Q: What chemical problem does this site on the addiction module toxin RelE pose?

A: A nanobody must fit a mixed surface of helix, strand and loop, where greasy side chains lie beside charged ones. Covering the former risks stranding the latter without water or a partner. All structures and outcomes here are computed, with each substitution's effect inferred from a predicted interface rather than measured.

Q: These are the sequences, numbered sequentially rather than by an antibody scheme.

Target: MYKIVITEHFKKQLKKLVKKDRFLKERVINTLNCFDKNQSIAIGRAIFKIRIQGLGKGKSGGYRLYIFLLEAEGILAPICIYSKNDIESISFDELADHFRLIKAELASLL

Starting nanobody: QVQLVESGGGLVQVGGSLRLSCVVSGSVFRLGLIGWYRQAPGKRREMVADILLSAPPSYAGSVKGRFTISRDNAKKTSYLQMNNVKPEDTGVYYCRLVRRGSYWGQGTQVTVSS

Structure prediction before any mutation:
Amino acid sequence: MYKIVITEHFKKQLKKLVKKDRFLKERVINTLNCFDKNQSIAIGRAIFKIRIQGLGKGKSGGYRLYIFLLEAEGILAPICIYSKNDIESISFDELADHFRLIKAELASLL
Amino acid sequence: QVQLVESGGGLVQVGGSLRLSCVVSGSVFRLGLIGWYRQAPGKRREMVADILLSAPPSYAGSVKGRFTISRDNAKKTSYLQMNNVKPEDTGVYYCRLVRRGSYWGQGTQVTVSS
Repeated sequence: MYKIVITEHFKKQLKKLVKKDRFLKERVINTLNCFDKNQSIAIGRAIFKIRIQGLGKGKSGGYRLYIFLLEAEGILAPICIYSKNDIESISFDELADHFRLIKAELASLL
Repeated sequence: QVQLVESGGGLVQVGGSLRLSCVVSGSVFRLGLIGWYRQAPGKRREMVADILLSAPPSYAGSVKGRFTISRDNAKKTSYLQMNNVKPEDTGVYYCRLVRRGSYWGQGTQVTVSS
């Protein structure tokens, strides 16, 4: 069980999506609470990508959530989230920018 | 008062090695995000490597496999081991600490000569 630390940077991203999907926050929190690194797609050593179900019946909807795992400290922190309806995928540069920002904020929170 | 002091810069031949050090005072070093950045003349300062707690370090693509960042929490010191250096590695190297603020050292010059 990991301690979940949520940065202001991530909260701002989530807030934008919650406007269109009222229960997304609950699904994100449940996903983080149930995180299992053995059932998640690793993007490098400490970053994982997770699919979150969207609204509606279509298979093309949903979200991608990227998370940062500080395994020795038992800390899990979301990096960014995006809607598959808006973006097929984010670039490595974009992910790196989000990651840099949340690492800096985490250093101040911990 | 947070202070960062870099050392270890100098002249190094292409293919050679150099180790930079950054001593940090006035902060809870263990909890901070420690980074090394560099700036070549006429270019923007760019991230080279950083390290947060126990997470694996991150590296710029141009230095991955050649440079290694490390930290010694007891000495409040970060190291940047530069191996197989290239002319493109020439620049001023800065240490950065992020912990309730962002703090920079004065920089140390690294010059790669052929």

Is the starting design improved by tyrosine in place of its Arg100?

A: It appears not; predicted binding hardly changes. In CDR3, arginine only grazes the target's Ser108, while tyrosine rests against it and forms a backbone hydrogen bond. The binder's Arg99 gains a bond to target Leu110, but its Leu52 leaves target Phe68. The start remains the current lead.

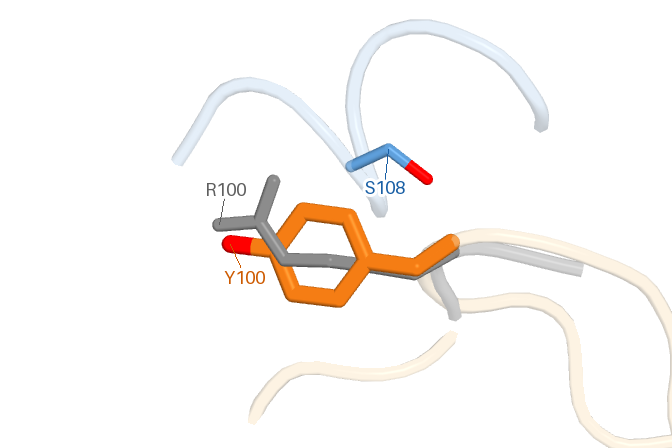
Tyrosine in place of binder Arg100 beside Ser108, with the old side chain gray, the new one orange and target residues blue. Here and below, any dashes link polar atoms that lie close in one sampled model; the text goes by what most predictions agree on, which may be fewer bonds.

Q: If aspartate in place of Pro56 were the only difference, would binding remain the same?

A: No, it is predicted to fall sharply. This CDR2 proline lies against the target's Arg45. Aspartate might seem a natural partner for arginine, but no reliable pose emerges. The loop may depend on proline's rigidity.

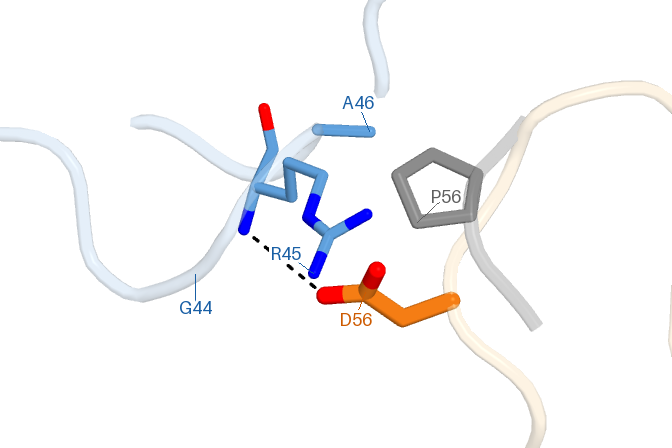
Aspartate in place of binder Pro56, with target Gly44, Arg45 and Ala46.

Q: In what direction, if any, would asparagine in place of Ser54 move binding?

A: Far downward, in the prediction. Serine's side chain and backbone hydrogen-bond to the target's Glu73. Asparagine instead makes a backbone bond to target Arg45, and the pose shifts: binder Arg30 pairs with Glu73, while binder Leu52 leaves target Phe68 and Ala107. The longer side chain probably cannot reproduce serine's close fit.

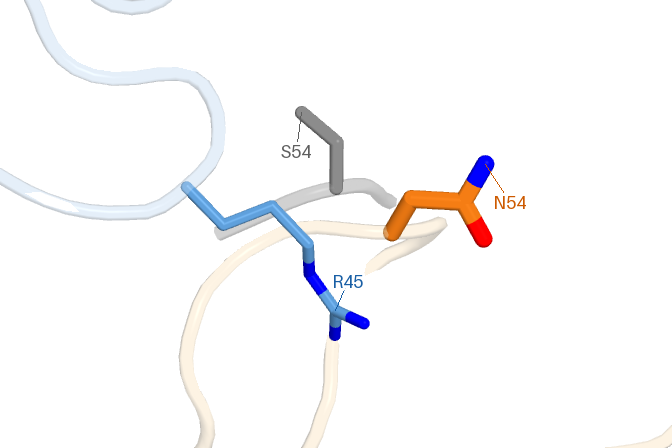
Asparagine in place of binder Ser54 near target Arg45, with the old binder laid onto the new pose.

Q: Tell me plainly whether phenylalanine in place of Ser58 helps or harms.

A: Neither, as modelled. This CDR2 serine hydrogen-bonds to the target's Lys103. The ring trades that for packing on target Phe92, Ala96 and Phe99, and binder Met47 meets target Arg100. Gains and losses may cancel.

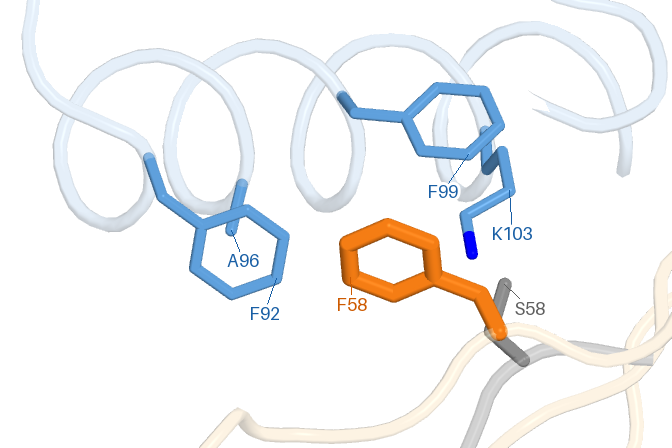
Phenylalanine in place of binder Ser58, with target Phe92, Ala96, Phe99 and Lys103.

Q: Which way does phenylalanine in place of Leu52 shift affinity?

A: Upward; predicted affinity rises. In CDR2, both side chains sit against the target's Phe68, Lys103, Leu106 and Ala107. The broader ring plausibly fills this largely nonpolar space between strand and helix better. The Phe52 variant becomes the current lead.

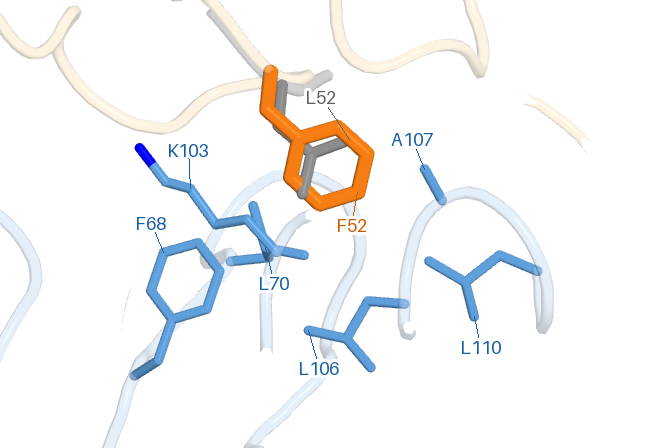
Phenylalanine in place of binder Leu52, with target Phe68, Leu70, Lys103, Leu106, Ala107 and Leu110.

Q: Would a variant with alanine in place of Pro56 bind less well than the current lead?

A: Yes, less well by prediction. Alanine still touches the target's Arg45, so the contacts do not explain the drop. Together with the aspartate trial, it suggests that proline's ring helps shape the loop.

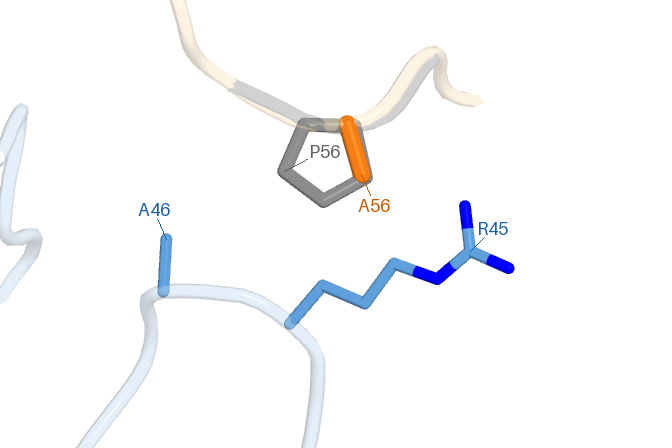
Alanine in place of binder Pro56, with target Arg45 and Ala46.

Q: With Phe52 present, is the binder improved by phenylalanine in place of Ser58?

A: It appears not; computed binding is about the same. Serine's hydrogen bond to the target's Lys103 goes, and this time the ring merely brushes that lysine. The bond therefore seems dispensable.

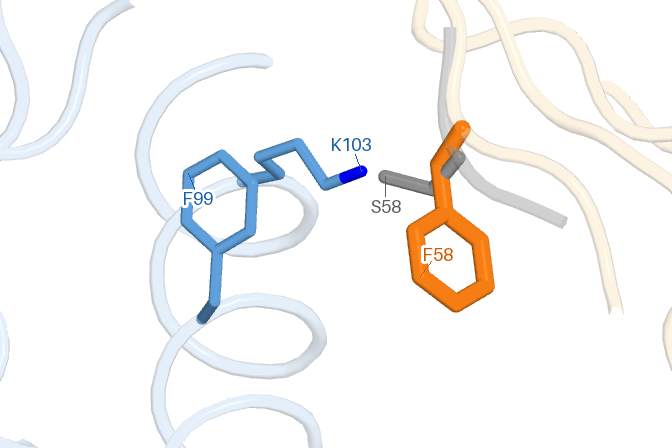
Phenylalanine in place of binder Ser58, with target Phe99 and Lys103.

Q: If aspartate in place of Val98 were the only difference, would binding remain the same?

A: No, it is predicted to increase. Both CDR3 side chains rest on the target's Ala104, and the binder's Arg99 gains a hydrogen bond to the backbone of target Leu110. Aspartate may help position the loop, though that bond also appeared in the Tyr100 trial without benefit. The current lead now carries Phe52 and Asp98.

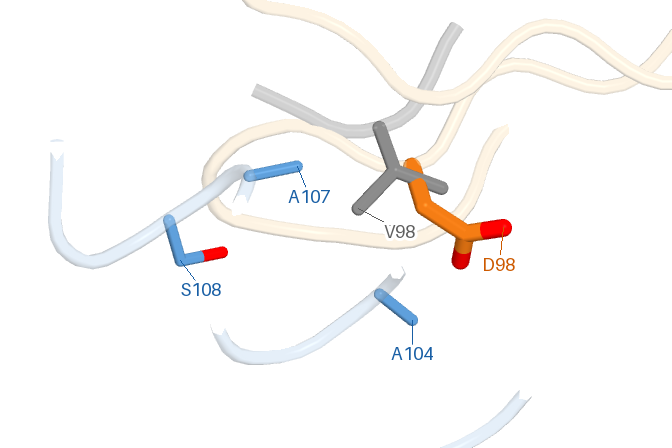
Aspartate in place of binder Val98, with target Ala104, Ala107 and Ser108.

Q: In what direction would leucine in place of Pro57 move binding?

A: Steeply downward, by prediction. This proline has no lasting contact with the target, yet leucine leaves the complex without a dependable pose. Proline restricts the backbone, so it may hold its CDR2 neighbors in position.

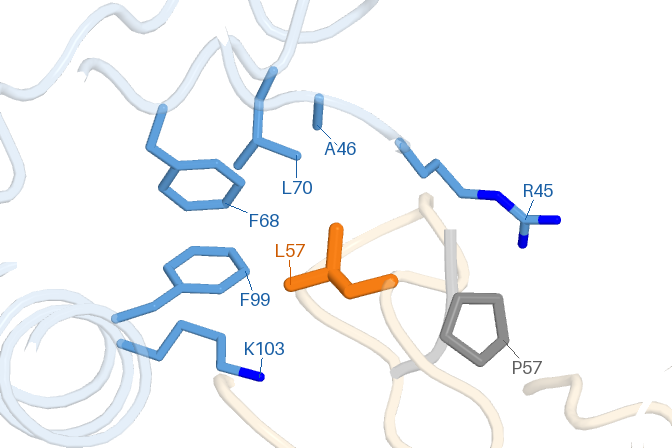
Leucine in place of binder Pro57, with target Arg45, Ala46, Phe68, Leu70, Phe99 and Lys103.

Q: Does tryptophan in place of Arg99 help or harm?

A: It harms predicted binding greatly. Arginine hydrogen-bonds to the backbone of the target's Ala107 and Leu110, while tryptophan keeps only the Ala107 bond. A flexible, positive side chain rich in hydrogen-bond donors probably suits this helix end better than a rigid ring does.

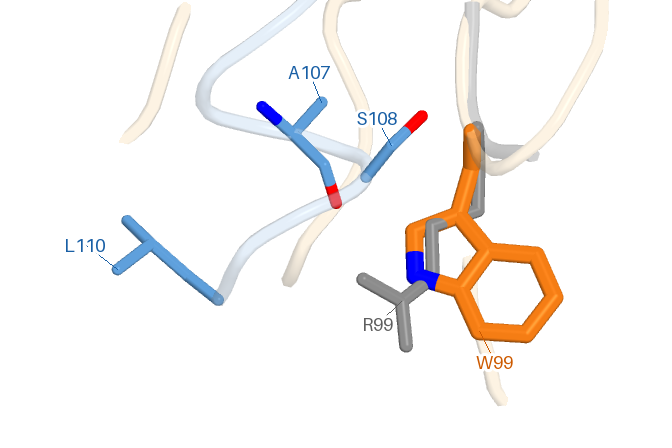
Tryptophan in place of binder Arg99, with target Ala107, Ser108 and Leu110.

Q: Predict how threonine in place of Gly101 shifts affinity.

A: Downward; affinity likely drops. This CDR3 glycine skims the target's Ser108. Threonine makes no stable contact, and the current lead's backbone hydrogen bond from Arg100 to that serine disappears. A branched residue may disfavor a turn that glycine allows.

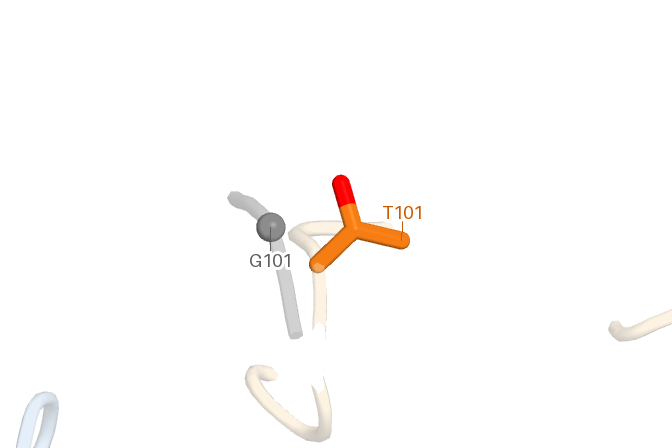
Threonine in place of binder Gly101, with no target residue near enough to draw.

Q: Would a variant with tyrosine in place of Phe52 bind less well?

A: Yes, it is expected to. Tyrosine keeps phenylalanine's contacts, reaches the target's Leu70 and hydrogen-bonds to the backbone of target Ala107. However, binder Arg99 loses target Leu110, and binder Arg100 loses target Ser108. Accommodating the hydroxyl may displace CDR3.

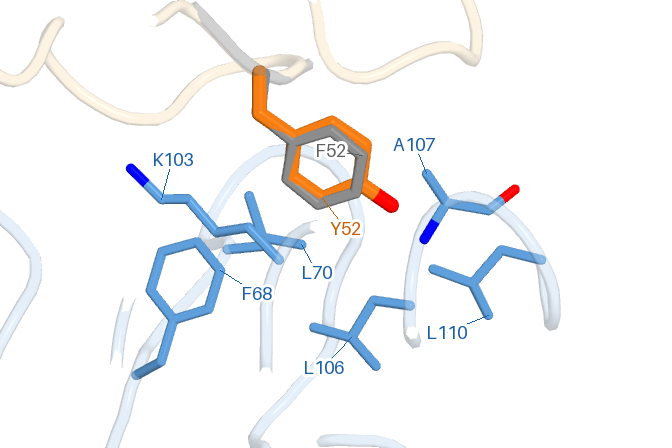
Tyrosine in place of binder Phe52, with target Phe68, Leu70, Lys103, Leu106, Ala107 and Leu110.

Q: Is the binder improved by glutamine in place of its Arg100?

A: It appears not; modelled binding holds level. Glutamine keeps both the packing against the target's Ser108 and the backbone hydrogen bond to it, so the positive charge seems unnecessary.

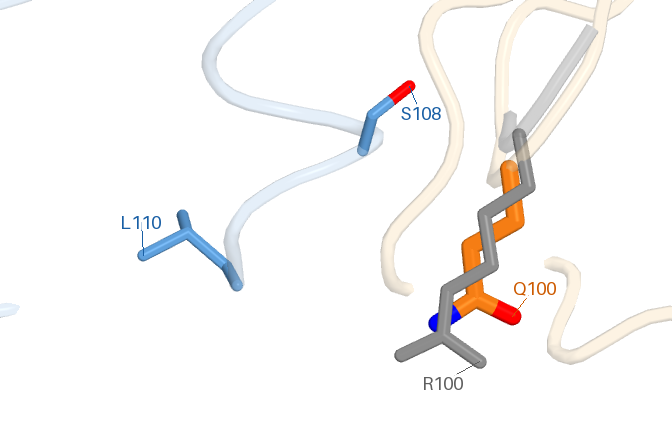
Glutamine in place of binder Arg100, with target Ser108 and Leu110.

Q: If isoleucine in place of Leu31 were the only difference, would binding remain the same?

A: Yes, roughly, in the prediction. Either isomer in CDR1 only lightly touches the target's Ala107 and Leu110. Binder Arg99 loses its bond to Leu110, which suggests that this bond alone explains neither the Asp98 gain nor the Trp99 loss.

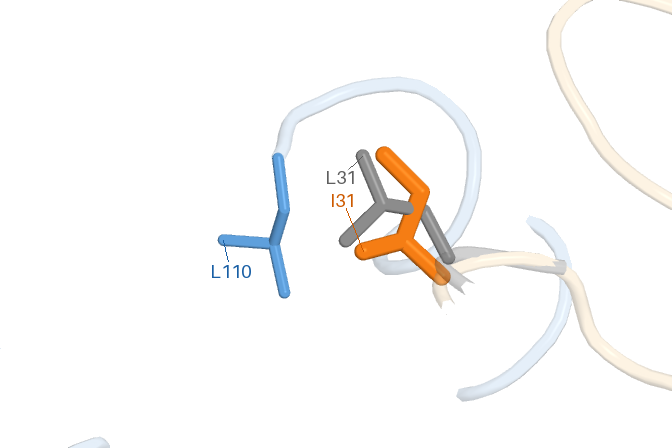
Isoleucine in place of binder Leu31, with target Leu110.

Q: In what direction would phenylalanine in place of Leu33 move binding?

A: Downward, as computed. This CDR1 leucine lies on the target's Lys103 and Ala104. The ring keeps those contacts and reaches target Arg100, as does binder Met47, but the binder's own Arg100 stops packing on target Ser108. The extra bulk may disturb how the binder sits along the helix.

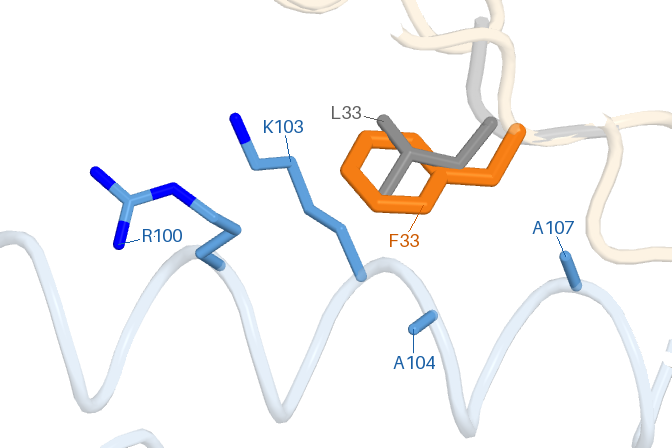
Phenylalanine in place of binder Leu33, with target Arg100, Lys103, Ala104 and Ala107.

Q: Tell me whether glycine in place of Asp50 helps or harms.

A: It harms predicted binding. This CDR2 aspartate forms a salt bridge with the target's Lys103. Glycine offers no replacement, and binder Ser58 also loses its bond to the lysine, probably leaving that charge poorly compensated.

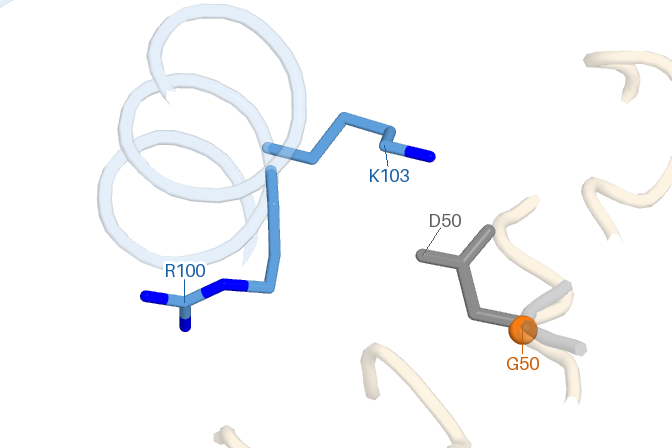
Glycine in place of binder Asp50, with target Arg100 and Lys103.

Q: Which way does glycine in place of the binder's Arg100 shift affinity?

A: Neither way; affinity is likely unchanged. Packing on the target's Ser108 vanishes, but the backbone hydrogen bond survives. As with tyrosine and glutamine, the side chain here seems to matter little.

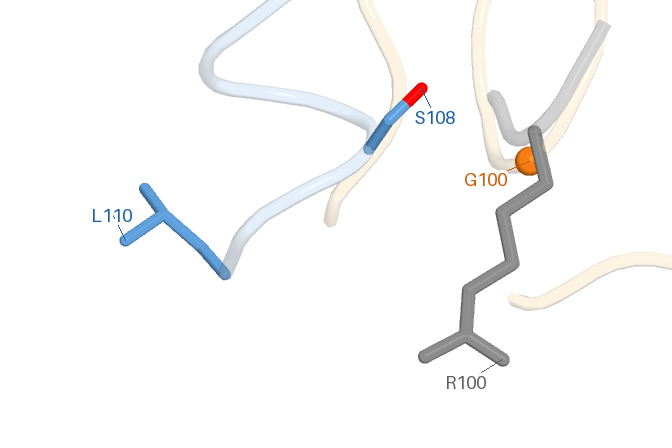
Glycine in place of binder Arg100, with target Ser108 and Leu110.

Q: Would a variant with arginine in place of Phe52 bind less well?

A: Yes, far less well by prediction. Phenylalanine nestles against the target's Phe68, Lys103, Leu106 and Ala107, whereas arginine yields no trustworthy pose. Burying a positive charge among greasy residues and beside a lysine is probably costly.

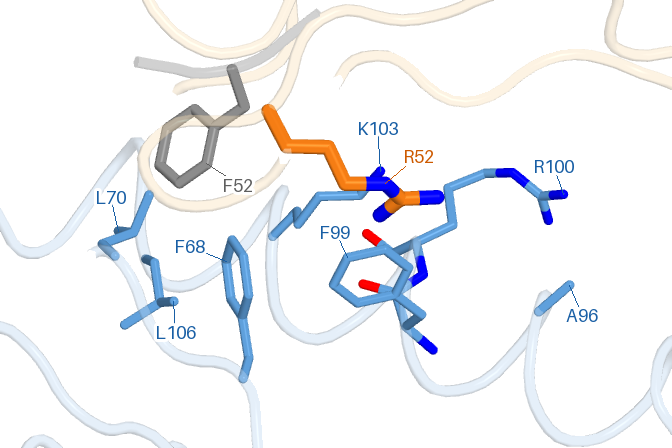
Arginine in place of binder Phe52, laid onto the earlier design's pose, with target Phe68, Leu70, Ala96, Phe99, Arg100, Lys103 and Leu106.

Q: Which design is best overall?

A: The one carrying Phe52 and Asp98. Its interface is confidently modelled, and it is predicted to bind far better than the start.

Final nanobody: QVQLVESGGGLVQVGGSLRLSCVVSGSVFRLGLIGWYRQAPGKRREMVADIFLSAPPSYAGSVKGRFTISRDNAKKTSYLQMNNVKPEDTGVYYCRLDRRGSYWGQGTQVTVSS

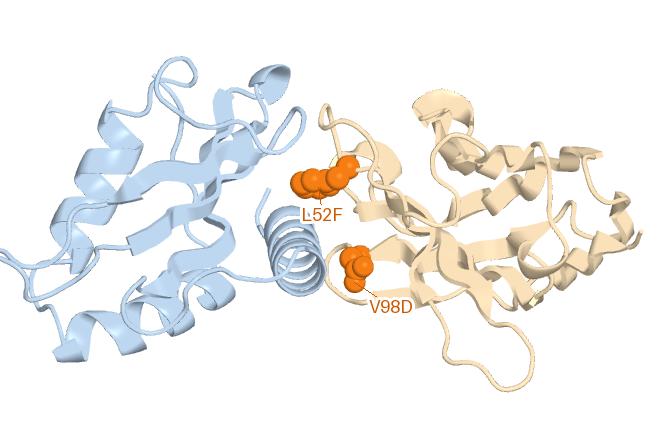
The final complex, with the target pale blue, the binder pale orange and the substituted side chains Phe52 and Asp98 as orange spheres.

Q: What does this target want from a binder?

A: The predictions favor phenylalanine at binder position 52, between the target's Phe68 and its helix, with Asp50 countering target Lys103 and Leu33 lying alongside. They favor a small hydrogen-bonding Ser54 at target Glu73, and prolines at 56 and 57, probably for loop shape. In CDR3 they prefer Asp98, for uncertain reasons, Arg99 to meet the backbone at the helix end, and Gly101. Binder positions 31, 58 and 100 tolerate the substitutions tried.

They argue against a hydroxyl or positive charge at 52, aromatic bulk at 33 or 99, a longer side chain at 54, and losing the salt bridge, either proline or Gly101. Extra contacts alone are a poor guide, since a new one can cost others elsewhere.